Researcher: The target is the HPF/RaiA family ribosome-associated protein from a Candidatus Woesearchaeota archaeon.

Target sequence: MDTIQYVGTDKLSADELTVAKAVCSSYYGKLEREVKKITQLIVHIKPQSKGGNRKRYQVIARLHTPRKIFESDVLEWDLSKAVHTALEDIKKEIQHRCHTDGNKC

Starting binder sequence: SLAEKRRRAREFFERNVRPALLSGEARRVRGYFYRDLPGGRTRQYQIEATPGDLDSFLDRVLDRLRNYDYVSFRLEEDEDDD

Predicted structure:
Amino acid sequence: MDTIQYVGTDKLSADELTVAKAVCSSYYGKLEREVKKITQLIVHIKPQSKGGNRKRYQVIARLHTPRKIFESDVLEWDLSKAVHTALEDIKKEIQHRCHTDGNKC
Amino acid sequence: SLAEKRRRAREFFERNVRPALLSGEARRVRGYFYRDLPGGRTRQYQIEATPGDLDSFLDRVLDRLRNYDYVSFRLEEDEDDD
Repeated sequence: MDTIQYVGTDKLSADELTVAKAVCSSYYGKLEREVKKITQLIVHIKPQSKGGNRKRYQVIARLHTPRKIFESDVLEWDLSKAVHTALEDIKKEIQHRCHTDGNKC
Repeated sequence: SLAEKRRRAREFFERNVRPALLSGEARRVRGYFYRDLPGGRTRQYQIEATPGDLDSFLDRVLDRLRNYDYVSFRLEEDEDDD
């Protein structure tokens, strides 16, 4: 049941990709509980070189559901935190916009 | 690569989109295309289809991927969106 698409992974190391997938797989169930159905989750990871040998990560998540698309856009130096925060921001948006009368989107 | 983008889109479509439209579980599919532009902007494009148009829709998806980085799909089940 893997409906997660990872974009931008050609610029990630194998270890980085493994981290992103682990975070997404762990968080996916939390998103599923917030909506009736997920059509597709897109996780777009854009690493950014910032001088020296450091990278910063922009993570854009898009959750497609039958009723709505939810998006987040996060910038962090830690990839795991960037992915987690992007997904958590989507969860918060769903809760704010969809659960006002006790029903899910 | 274009071939990889097309393979992923076709695989998702055949596993998830076509069955949902043919069974009536969903009444319409929308495809959303995204391309990063200079300056951090994102170009977006959208197409849609109902059950009678699925083969044409898939052809349009595969053709449009020449100019976009990826496509994602939304399966609409709720008549309230109309």

Modeller: All structures and outcomes here are computed, with each effect reflecting a prediction of the interface rather than a measurement.

Researcher: What does the first trial, Q44R in the binder's second strand, do?

Modeller: It is predicted to be advantageous and becomes the reference, the best design so far, on which further edits build. Glutamine has no lasting hold on the target, whereas the longer, positive arginine forms a salt bridge with target E71. That pairing probably outweighs the like charge of nearby target R62.

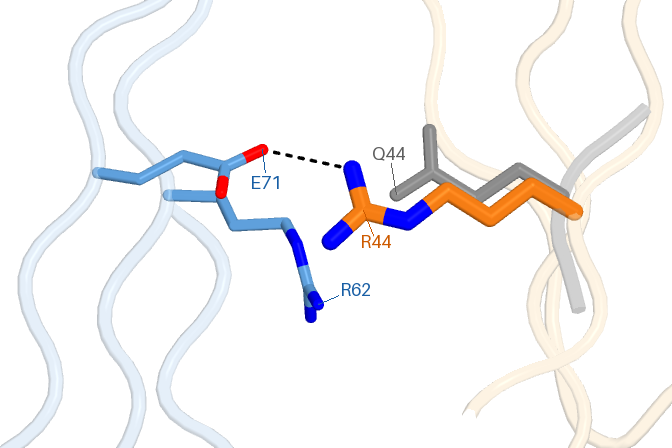
Q44R beside target R62 and E71, with the old side chain gray, the new one orange and target residues blue. Here and below, any dashes link polar atoms that lie close in one sampled model; the text counts only contacts that most of the models share.

Researcher: What about Y32R+R74Q, in the first and third strands?

Modeller: The pair is predicted to be severely damaging. In the reference, both residues lie against target H64 and I69, and binder R74 hydrogen-bonds to the target's P66 backbone. The variant cannot be placed reliably, and neither edit can be singled out.

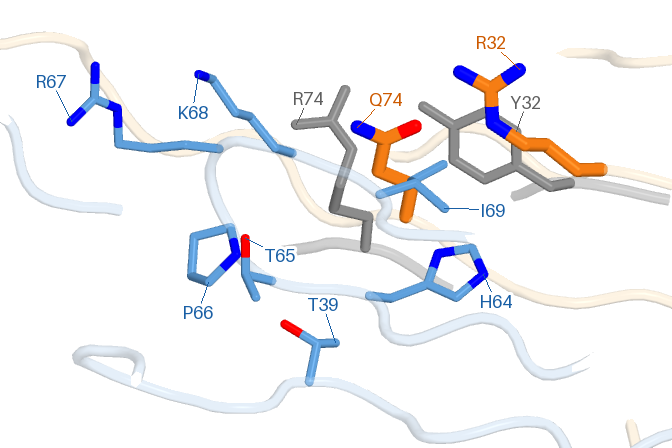
Y32R+R74Q near target H64, P66 and I69.

Researcher: And R74K+E77A?

Modeller: This too is predicted to be very damaging, leaving the binder's placement uncertain. Lysine keeps the charge at 74 but has fewer hydrogen-bond donors, while alanine cannot make loop residue E77's salt bridge to target K37. Either or both could matter.

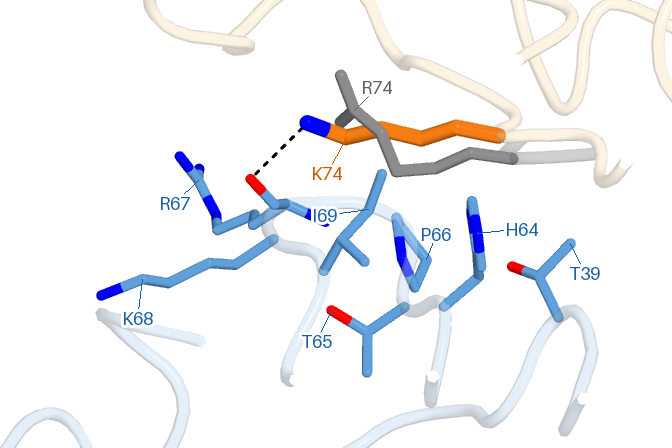
R74K near target H64, T65, P66 and I69.

Researcher: How does S72A, in the third strand, fare?

Modeller: It is predicted to be strongly advantageous and joins the reference. Serine sits against target I42 and H64, hydrogen-bonding to the histidine. Alanine keeps both contacts without that bond. I infer that this snug, partly nonpolar spot suits a methyl group better than a hydroxyl, which is costly to strip of water.

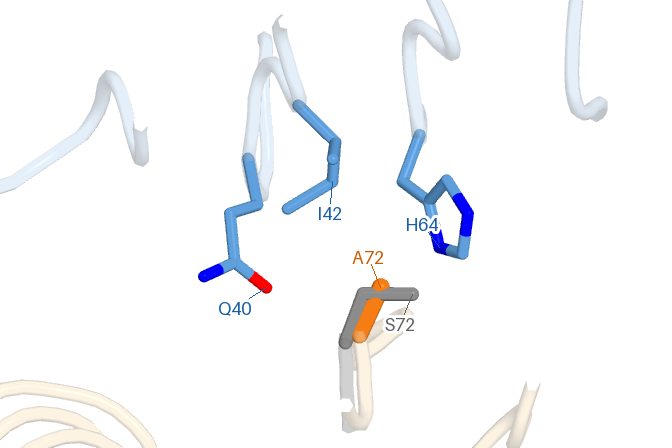
S72A with target Q40, I42 and H64.

Researcher: What happens with F12W in the first helix?

Modeller: The edit is predicted to be highly damaging. Both rings rest against target T39 and Q40, but with tryptophan, binder F73 loses its backbone hydrogen bond to Q40, and salt bridges to target K37 and K46 disappear. The larger ring may shift the binder, despite new contacts with target H44 and H64.

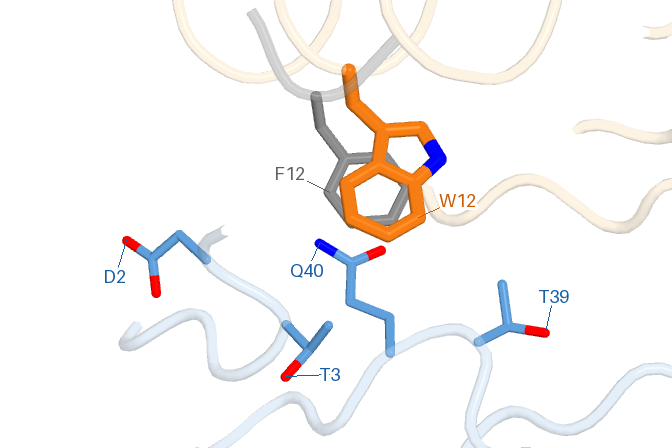
F12W near target T39 and Q40.

Researcher: And Y32T alone?

Modeller: It is predicted to be advantageous, so the reference takes it. Tyrosine leans on target H64 and I69, which threonine only grazes. However, neighbouring binder Y34 now contacts H64 and hydrogen-bonds to it. A small residue that favors strands may give Y34 room to settle.

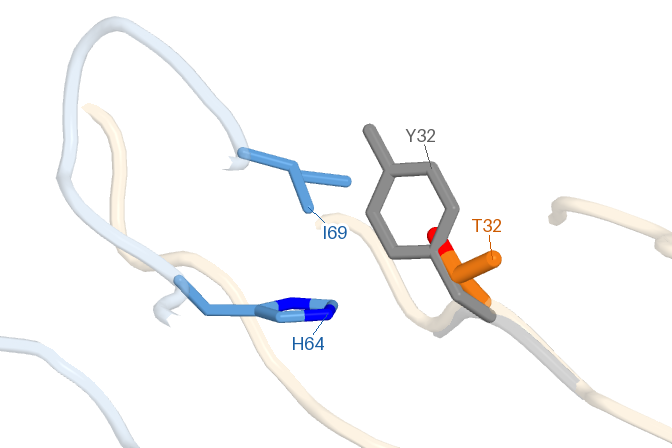
Y32T beside target H64 and I69.

Researcher: What does V71S do in the third strand?

Modeller: It is predicted to be badly damaging. Valine only brushes target Q5 and Q40. The serine variant gains a backbone hydrogen bond to Q5, but binder F73 loses its own to target H64. Valine's branched side chain may steady the strand that makes these bonds.

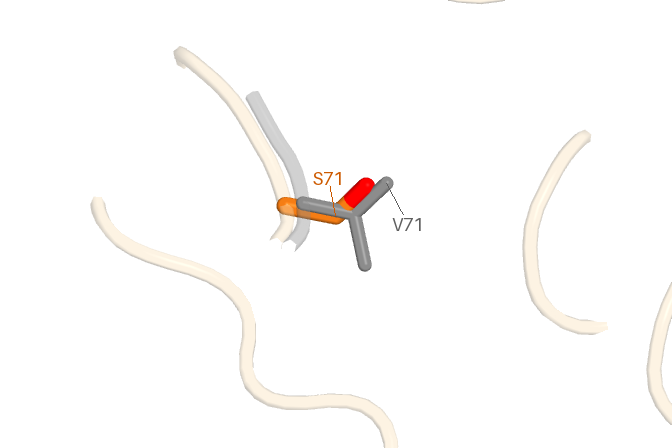
V71S, with no target residue close enough to be drawn.

Researcher: How about F73L, further along that strand?

Modeller: Leucine here is predicted to be severely damaging, with no dependable arrangement of the complex. F73 meets target Q40 and H64 through backbone hydrogen bonds, which leucine could also make, so those contacts don't explain the result. The ring may support the binder's own fold.

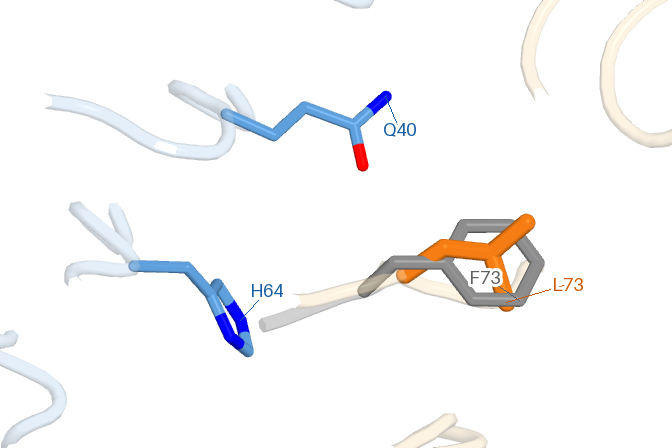
F73L near target Q40 and H64.

Researcher: And R8Q+E76K, in the first helix and third strand?

Modeller: The pair is predicted to be tolerated, with no real gain, so the reference stands. Binder Q8 still touches target Q5, and hydrogen-bonds to it instead of to the target's Y6 backbone. Position 76 only skims target P66 with either charge.

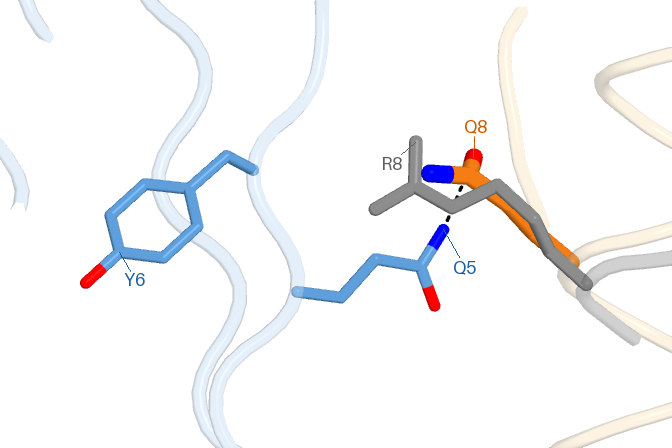
R8Q beside target Q5 and Y6.

Researcher: What comes of A72R?

Modeller: It is predicted to be extremely damaging, and the binder has no trustworthy placement. Alanine fits closely against target I42 and H64, where a long, charged side chain probably lacks room. That agrees with the preference for alanine over serine.

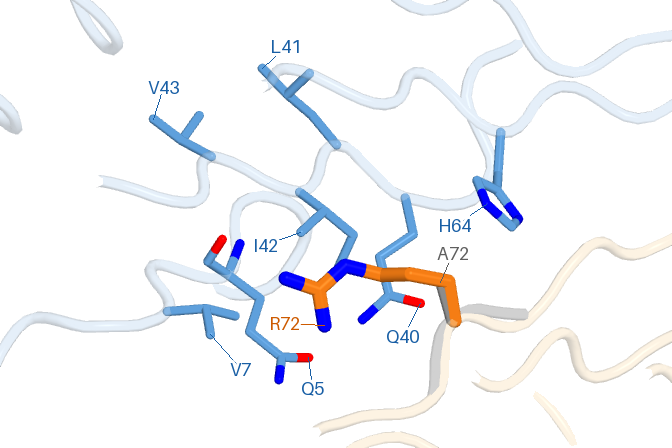
A72R laid onto the earlier design's pose, with target Q40, I42 and H64.

Researcher: What about F73Y?

Modeller: Tyrosine is predicted to be tolerated, though the reference keeps phenylalanine. Both backbone hydrogen bonds, to target Q40 and H64, survive. Set beside the leucine result, this suggests the aromatic ring matters and an added hydroxyl does little.

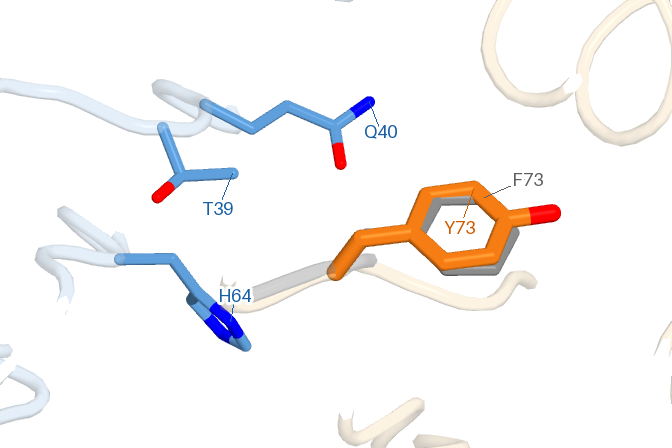
F73Y with target T39, Q40 and H64.

Researcher: And F73N?

Modeller: That edit is predicted to be damaging, though less so than leucine. The backbone bond to target Q40 remains, but the one to target H64 goes. A ring again seems to hold the strand in position, although the contacts don't say why asparagine fares better than leucine.

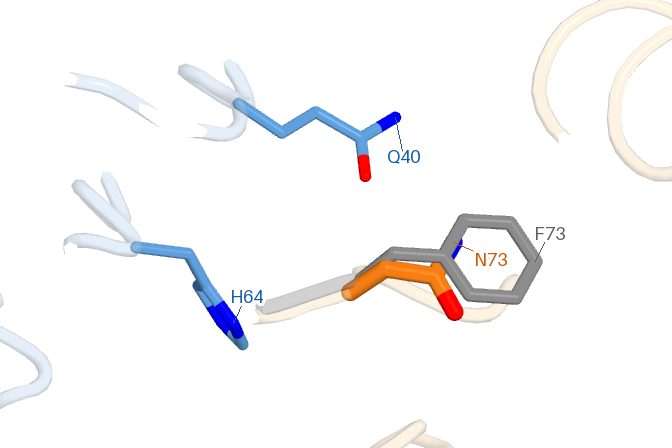
F73N near target Q40 and H64.

Researcher: How does T32N+L75K turn out?

Modeller: Together they are predicted to be heavily damaging, and no reliable complex emerges. Binder T32 has little target contact, while third-strand L75 rests against target T39 and shares a backbone hydrogen bond with it. Lysine may suit that contact poorly, or asparagine may weaken the first strand; this trial cannot separate them.

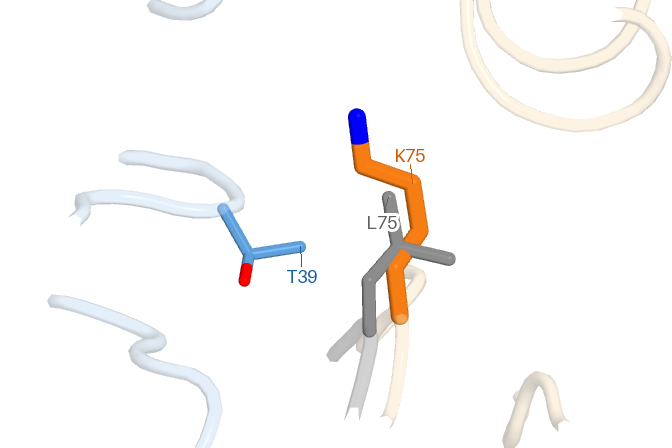
L75K beside target T39.

Researcher: What about R74Q+E76K?

Modeller: This combination is predicted to be advantageous, and both edits enter the reference. Binder R74 hydrogen-bonds to the target backbone at P66 and R67; glutamine instead bonds to the T65 backbone and lies against target H64 and I69. Binder K76 reaches the P66 backbone, which glutamate hardly approaches. The two may share out these backbone groups, but neither appears alone in any trial, so credit stays with the pair. Evidently Q74 need not be harmful, despite the Y32R+R74Q result.

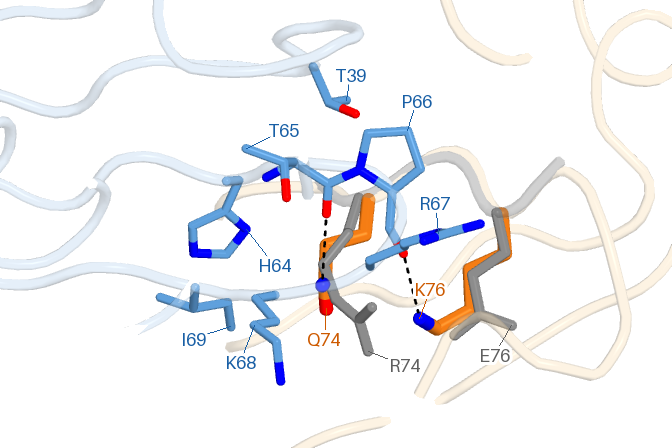
R74Q+E76K near target H64, T65, P66, R67 and I69.

Researcher: And Y34R, in the first strand?

Modeller: It is predicted to be strongly damaging. Tyrosine spans target R62 and H64 and hydrogen-bonds to the latter. Arginine gives up H64 and puts a positive charge against R62, with no salt bridge like binder R44's to compensate. Both changes probably contribute.

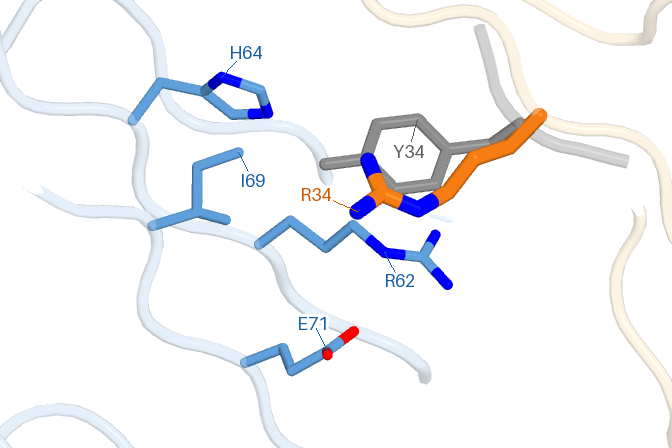
Y34R among target R62, H64, I69 and E71.

Researcher: What does E25D do in its loop?

Modeller: It is predicted to be tolerated, leaving the reference unchanged. The shorter aspartate loses glutamate's salt bridge to target K37, which suggests that bridge contributes little.

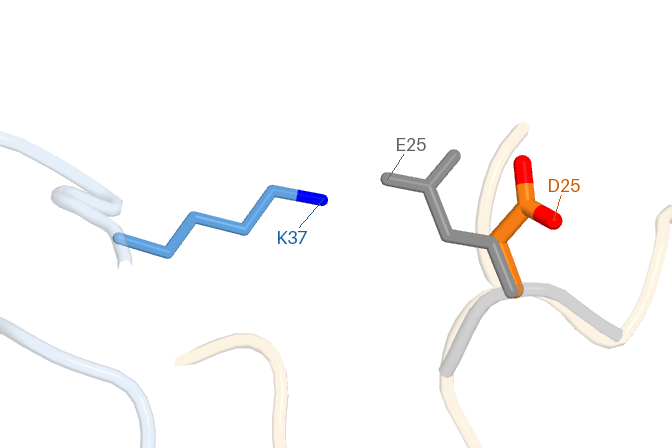
E25D near target K37.

Researcher: And E77Q?

Modeller: This is also predicted to be tolerated, and isn't kept. Neutral glutamine drops the binder's other salt bridge to target K37 at no apparent cost, perhaps because water competes well for charges on loops.

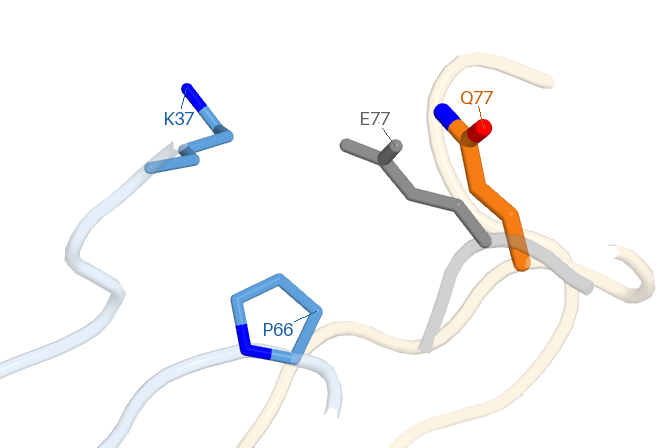
E77Q near target K37 and P66.

Researcher: How about E25F?

Modeller: Phenylalanine is predicted to be tolerated, without displacing the reference. It loses the bridge to target K37 and finds no stable replacement contact, so position 25 appears permissive.

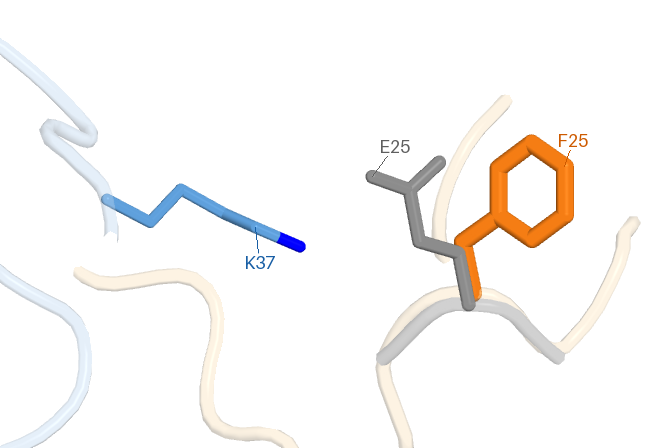
E25F near target K37.

Researcher: Which design is best overall, and what does this target want?

Modeller: The best carries Y32T+Q44R+S72A+R74Q+E76K. It is predicted to be far better than the start, with a confidently modelled interface.

Its sequence is: SLAEKRRRAREFFERNVRPALLSGEARRVRGTFYRDLPGGRTRRYQIEATPGDLDSFLDRVLDRLRNYDYVAFQLKEDEDDD

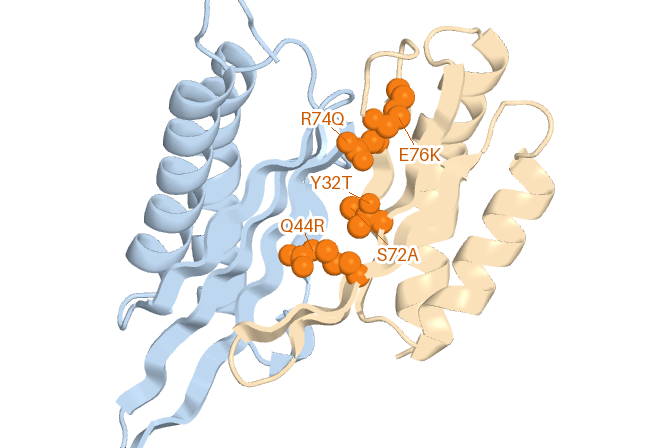
The whole final complex, with the target pale blue, the binder pale orange and side chains that differ from the start as orange spheres.

Modeller: The predictions favor a binder whose third strand makes backbone hydrogen bonds with target T39, Q40 and H64. Along that strand they favor valine over serine at 71, a small nonpolar residue at 72 against target I42 and H64, an aromatic ring at 73, and Q74 with K76 to meet the target backbone at T65 and P66. Binder Y70 and L75 add contacts with target I42 and T39 respectively, though neither is varied alone.

Elsewhere on the binder, they favor tyrosine at 34 across target R62 and H64, threonine beside it at 32, and arginine at 44 to pair with target E71. Either salt bridge to target K37 looks dispensable by itself. They disfavor extra bulk at binder 12 or 72, losing the ring at 73, and a positive charge at 34 facing target R62.